# Mutating a nanobody against a MerR family protein

The target is a bacterial regulatory protein of the MerR family, from Pseudomonadota.

Target sequence: MNNLTVLTGIIVEENDCFTLAELSRACDMPAEWILALVEEGVIEPVGSEDGHWQFSGRCLRRVRIIQRLESDLGLNLAGAALALELLEEVESLRNRIAVLER

Starting nanobody, numbered sequentially: QVQLQESGGGLVQAGGSLTLSCAVSGLTFGVLVNGWFRQAPGKEREFVAAIRRYSGNTYYTDSVKGRFTISRDNAKNTVFLQMNSLKPEDTAVYYCAAITGAGRRPLDNPSSYNYWGQGTQVTVSS

Co-folded model of the target and the binder:
């Protein structure tokens, strides 16, 4: 058990729940960068408006994809967010095609 | 609670400049967007400019592009609207506004904004 979870009041269950600080550390990125992802709609925290936001493990996956898009392609955050949405749409369409061709 | 207080309004001659300030206080952690709206007598409140707090992206209505600049001093929790080349049609009460909480919302729609200031009068004489 880590002390950051206790200090933040976030319940650590088998679901991958992170505070802002924990997500920042897990991604090795400043908290301000994580907050820019929230602004862009790349990740959506849950929790109260008083600053006790929680982020799911799904957010971590999306953050890592954004990191790669920025580092590998030199995209700014808005461009990386758009590219992520397009990549997810392509994956969805490919899955639908696979079902139809069975 | 988030509180917004505008200042810097006044009377200026056409072609002149003014800087509006908006002090943001209270529970500011969740404030992600700051915006400026204006309302002339007998008209609806209209979008002027907005800035995203962390990415720094800015947005302007067409009639002010190139003349107005929105900025934010994050250390002071203060939002600015630099207004240059002012015209009589810029005469209005200017309101500072804020969006709290996650999620994308139309920045030019007043209903997206959770908190509003009291307004400051800007009058541009010809």

All structures and binding changes here are computational predictions, not experimental observations.

## G to L at position 30, A to V at position 102, R to E at position 104

Problem: Is predicted binding lost relative to the reference, the best design so far?

Solution: Yes, it declines, so the starting nanobody remains the reference. No reliable pose emerges. Originally, in CDR3, A102 rests on target P45 and R104 hydrogen-bonds to the backbone of target E40, while G30 in CDR1 grazes target W53. Glutamate beside E40 may be repelled, though the added bulk at the other positions could also matter.

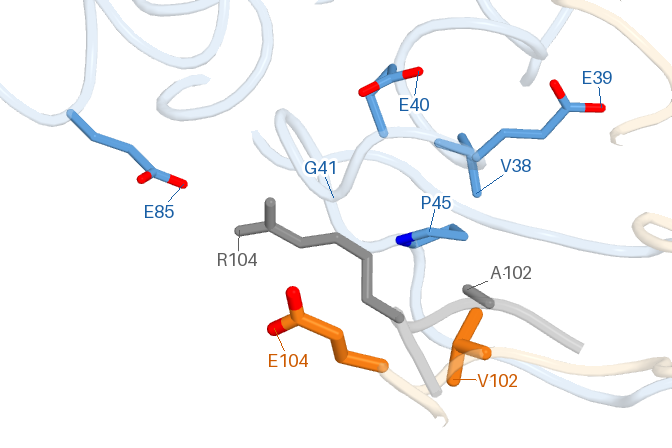
A to V at position 102 and R to E at position 104, overlaid on the earlier pose near target E40 and P45, with old side chains gray, new ones orange and target residues blue. The close-ups each come from a single predicted structure, whose polar contacts are dashed; some don't hold up in repeat predictions, and the text doesn't count them.

## F to S at position 29, R to K at position 52, Y to F at position 54

Problem: Does the model make this candidate less sticky toward the target?

Solution: No, about equally sticky, and the reference stands. S29 trades packing on target L20, G51 and W53 for a hydrogen bond to the D50 backbone. In CDR2, K52 gives up a hydrogen bond to target E39 but forms a salt bridge with E40. F54 loses target E32 and A36, and binder N57 loses its bond to E40. Gains and losses may cancel.

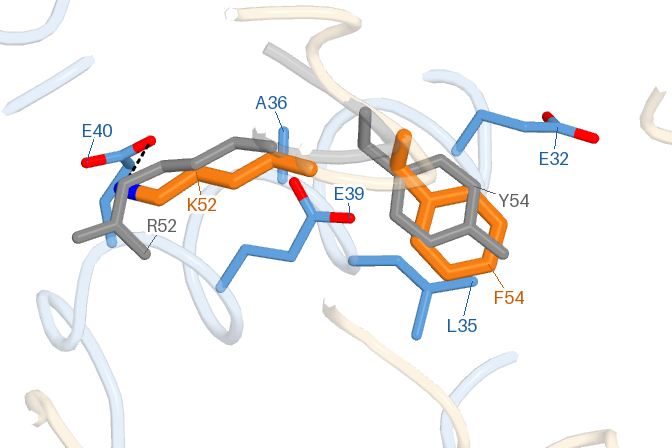
Y to F at position 54 and R to K at position 52, with target L35, E39 and E40.

## L to N at position 32, R to Y at position 53, Y to R at position 54

Problem: Is this candidate predicted to be a poorer binder than the reference?

Solution: Yes, a poorer binder, with no dependable pose, and it is dropped. In the reference, L32 packs against target E39 and W53, R53 bonds to E39 through its backbone, and Y54 covers target E32, L35, A36 and E39. Replacing leucine and an aromatic ring with polar groups plausibly spoils that packing.

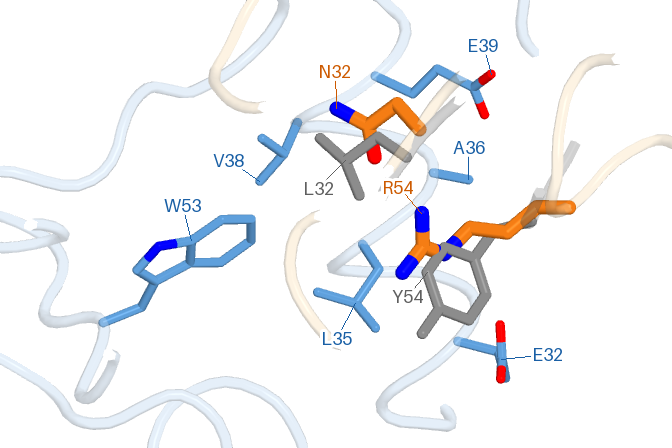
Y to R at position 54 and L to N at position 32, with target L35, E39 and W53.

## L to Y at position 32, Y to E at position 54

Problem: What is the expected affinity change for this pair?

Solution: A decrease, so neither mutation is kept. The model cannot place the candidate confidently. Tyrosine may crowd the space L32 fills beside target W53, while E54 would put a negative charge where the ring lay between target E32 and E39.

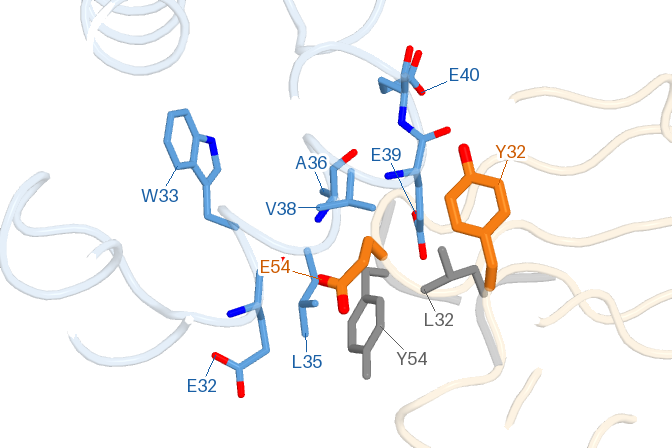
Y to E at position 54 and L to Y at position 32, overlaid on the earlier pose near target E32 and E39.

## R to M at position 52, G to P at position 103

Problem: Is binding lost in the prediction for these mutations?

Solution: No, it is gained, and this candidate becomes the reference. M52 still packs on target E39, without arginine's hydrogen bond. P103 also packs there, where glycine had no steady contact, and may stiffen CDR3. Binder L32 now reaches target V38 and S55 bonds to E40, while A102 loses its packing on P45 and R104 lets go of E40. Neither mutation can be credited alone.

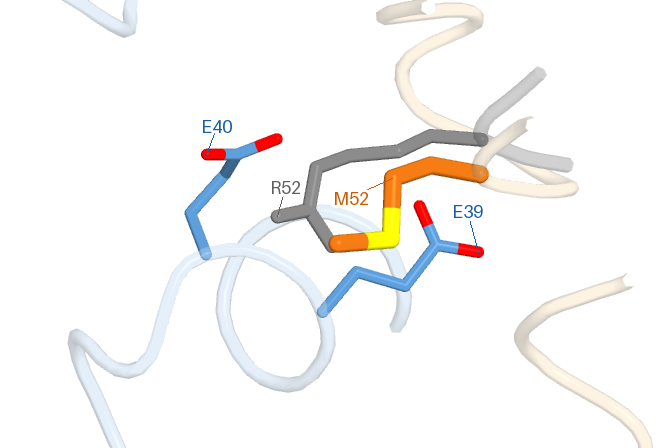
R to M at position 52, with target E39 and E40.

## S to H at position 55

Problem: Does histidine make the modelled binder less sticky?

Solution: Yes, less sticky, so serine stays. S55 hydrogen-bonds to target E39 and E40, whereas H55 yields no convincing pose. A ring is probably too large for a site suited to a small hydroxyl.

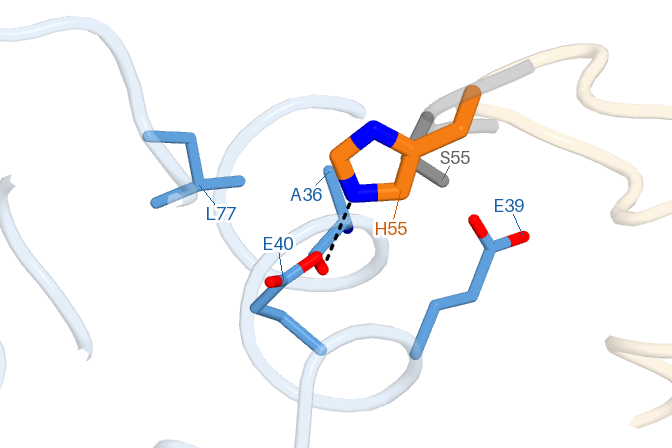
S to H at position 55, with target A36, E39, E40 and L77.

## T to Q at position 100, S to D at position 111

Problem: Is this candidate a poorer predicted binder than the reference?

Solution: No, it is a better one, and both mutations carry forward. In CDR3, Q100 loses threonine's hydrogen bond to target E49, and position 111 makes no steady target contact before or after. The contacts do not explain the gain.

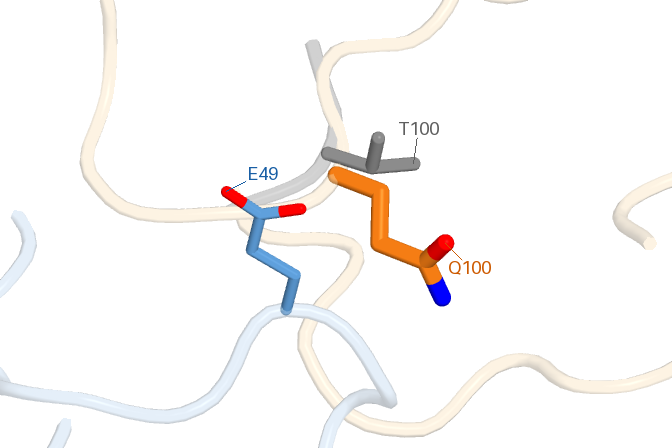
T to Q at position 100, with target E49.

## R to K at position 53, P to G at position 103

Problem: What affinity change is expected here?

Solution: A large decrease, with no trustworthy pose, and the reference holds. R53 bonds to target E39 through its backbone, which lysine could also do. Suspicion therefore falls on glycine, which removes proline's packing on E39 and may loosen the loop, but the effects are not separated.

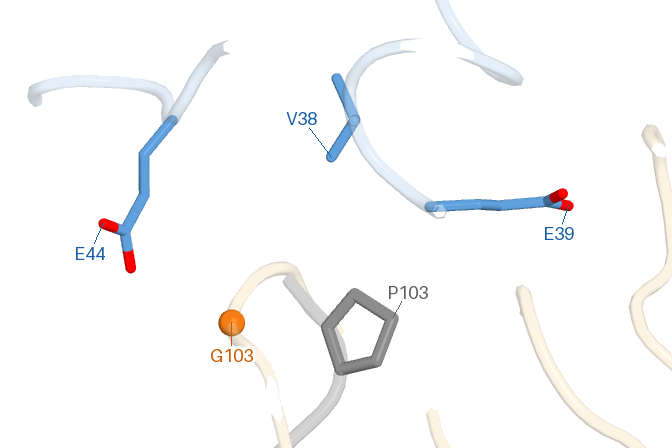
P to G at position 103, with target V38, E39 and E44.

## Y to F at position 54, P to G at position 103

Problem: Is computed binding lost with this pair?

Solution: Yes, it declines sharply, and the pair is discarded. No pose is reliable. F54 keeps the ring that lies on target L35 and E39, and it appeared earlier in a candidate that matched its reference. Losing P103 is again the likelier cause, though the missing hydroxyl may contribute.

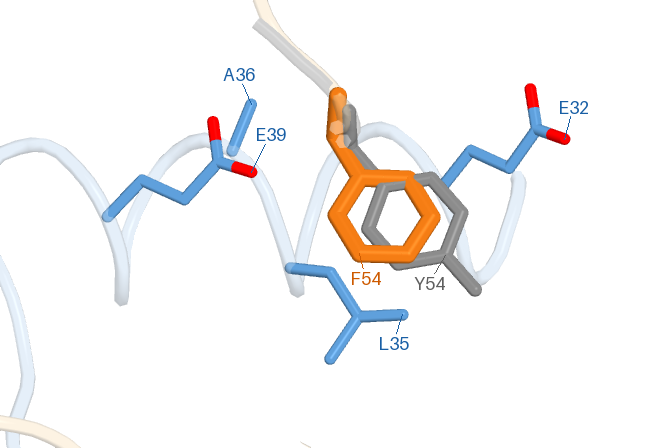
Y to F at position 54, with target E32, L35, A36 and E39.

## F to L at position 29, P to L at position 103

Problem: Is this candidate predicted to be less sticky?

Solution: Yes, much less sticky, with an uncertain pose, so the reference is unchanged. The mutations remove F29's ring from target G51 and W53, and proline from beside E39. Leucine is hydrophobic but cannot constrain a backbone as proline does, so loop shape may matter, although position 29 could share the blame.

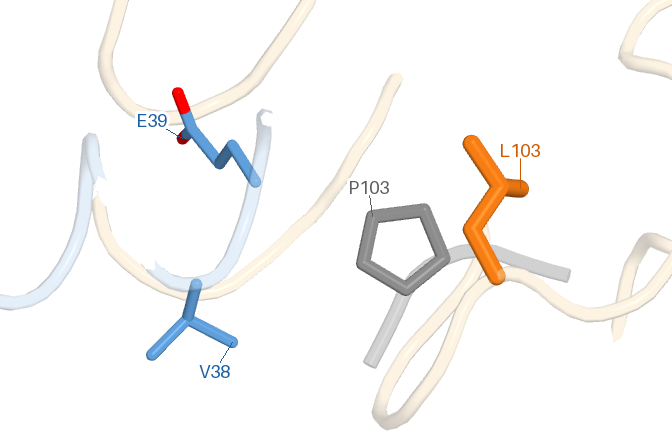
P to L at position 103, overlaid on the earlier pose near target V38 and E39.

## M to N at position 52, Y to S at position 54, A to M at position 102

Problem: Does the model rate this candidate a poorer binder than the reference?

Solution: Yes, a far poorer binder, and it is set aside. It has no credible pose. Smaller polar residues probably forfeit the packing of M52 on target E39 and of Y54 along the helix from E32 to E39. M102 also adds bulk where alanine only brushes target V38, E44, P45 and W53.

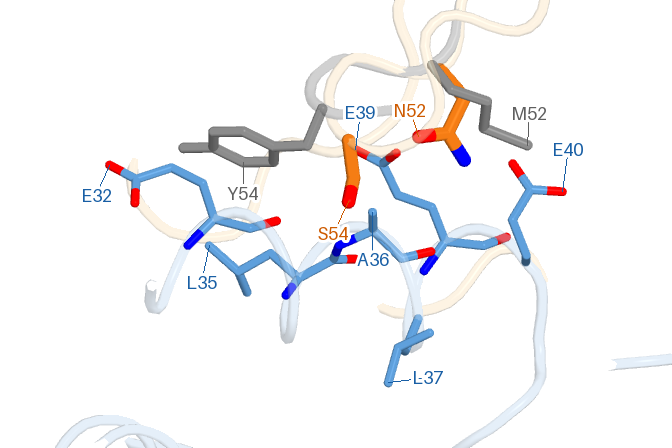
Y to S at position 54 and M to N at position 52, overlaid on the earlier pose near target L35 and E39.

## S to D at position 55

Problem: What is the expected affinity change with aspartate?

Solution: A large decrease, and serine is retained. The model finds no convincing placement. Serine can donate hydrogen bonds to target E39 and E40, whereas aspartate brings a negative charge that both probably repel.

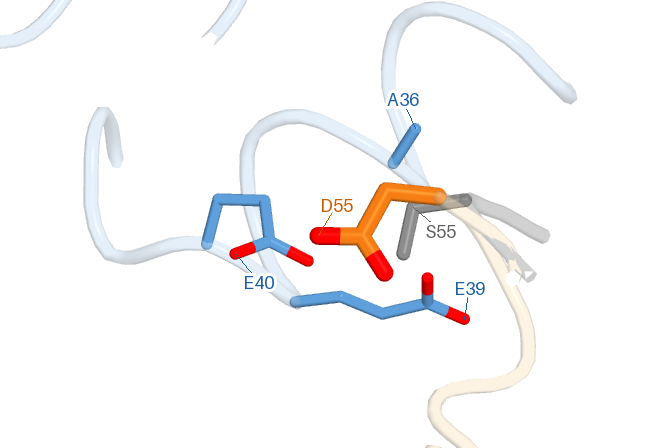
S to D at position 55, overlaid on the earlier pose near target A36, E39 and E40.

## S to T at position 55

Problem: Is predicted binding lost with threonine?

Solution: No, it is gained, giving a new reference. T55 keeps the backbone and side-chain hydrogen bonds to target E39 and the packing on E40. It loses the bond to E40 but adds packing on A36 and E39. Its extra methyl group seems to improve the fit without histidine's bulk or aspartate's charge.

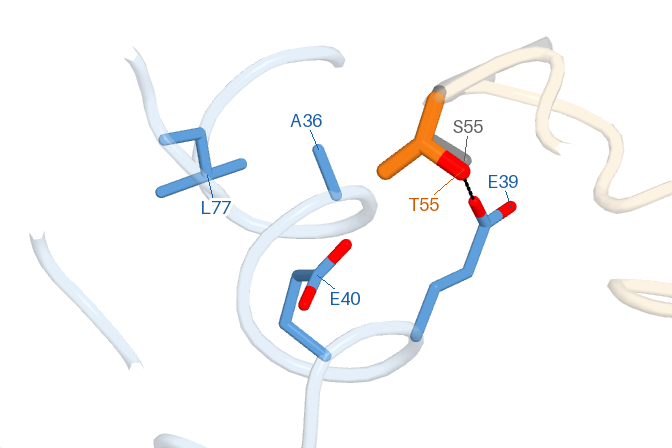
S to T at position 55, with target A36, E39, E40 and L77.

## Y to F at position 54, Q to M at position 100

Problem: Do these mutations make the binder less sticky in the model?

Solution: Yes, less sticky, and neither is adopted. F54 retains all of tyrosine's listed partners on the target, and M100 adds packing on target E49, which glutamine did not steadily touch. These contacts leave the decline unexplained.

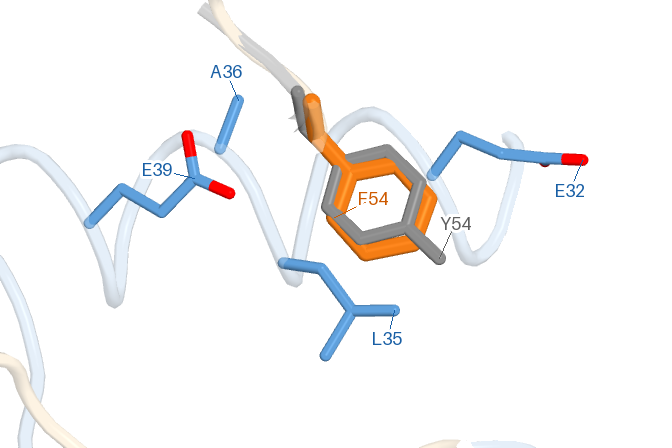
Y to F at position 54, with target E32, L35, A36 and E39.

## F to V at position 29, G to I at position 30, S to N at position 112

Problem: Is this candidate computed to be a poorer binder than the reference?

Solution: No, a better binder, and it takes over as the reference. V29 stays on target G51 and exchanges packing on L20 and W53 for a backbone hydrogen bond to W53. I30 packs on target S48, whereas glycine only grazed W53. N112, like serine, makes no steady contact, while binder R105 gains a bond to the E39 backbone. CDR1 may fit this target loop better, though no mutation is isolated.

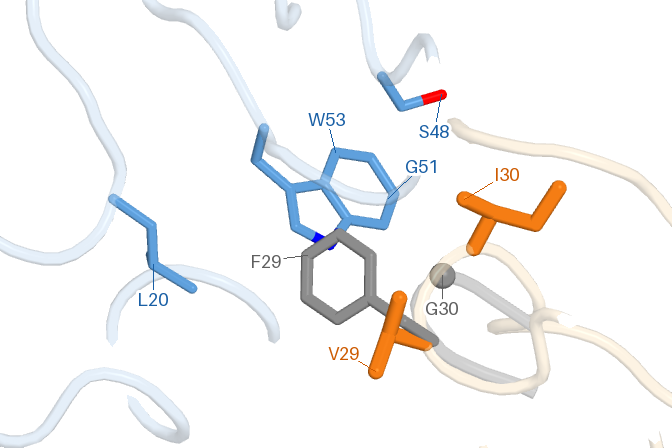
F to V at position 29 and G to I at position 30, with target S48, G51 and W53.

## L to F at position 32, R to N at position 53, Y to F at position 54

Problem: What change in affinity is expected for this combination?

Solution: A large decrease, so the reference stays. F32 adds target L35 to leucine's contacts and N53 keeps the backbone bond to E39, but F54 loses target E32. Binder N57 and R105 lose their hydrogen bonds to E40 and E39, and P103 leaves V38. The larger F32 may shift the neighbouring loops, though any of the mutations could contribute.

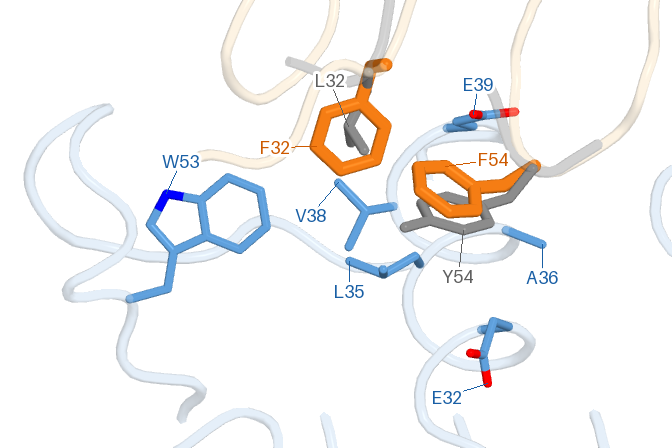
Y to F at position 54 and L to F at position 32, with target E32, L35, V38, E39 and W53.

## What this target wants from a binder

The last reference is the best design overall. It is predicted to bind far better than the start, with a moderately confident interface.

Final sequence: QVQLQESGGGLVQAGGSLTLSCAVSGLTVIVLVNGWFRQAPGKEREFVAAIMRYTGNTYYTDSVKGRFTISRDNAKNTVFLQMNSLKPEDTAVYYCAAIQGAPRRPLDNPDNYNYWGQGTQVTVSS

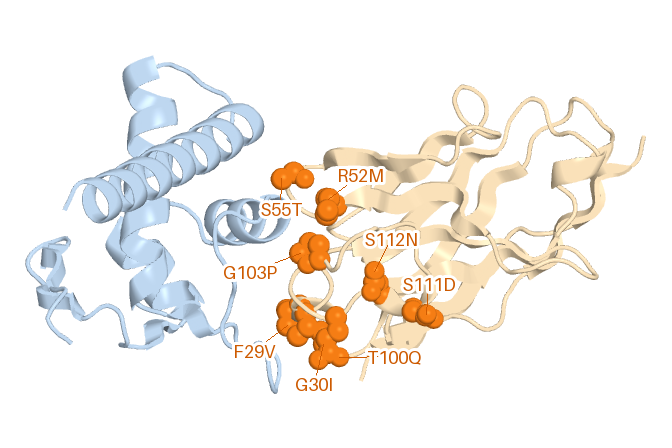
The final complex, with the target pale blue, the binder pale orange and side chains that differ from the start as orange spheres.

The predictions favor surrounding target E39 with both packing and hydrogen bonds. Binder L32, M52 and P103 supply compact or flexible nonpolar surfaces, Y54 lays its ring along the helix, and R53 bonds through its backbone. N57 bonds to target E40, and R105 to the E39 backbone. The clearest preference, tested by single mutations, is for a small hydroxyl side chain at position 55, ideally threonine.

On the target loop from S48 to W53, the predictions favor aliphatic L27, V29 and I30 in CDR1, while A102 rests on target P45. Q100 and D111 arrive with an unexplained gain.

The model disfavors acid or bulk at position 55 and, on evidence from combined mutations, replacing L32 or P103, removing the ring at 54, or placing glutamate at 104 beside target E40.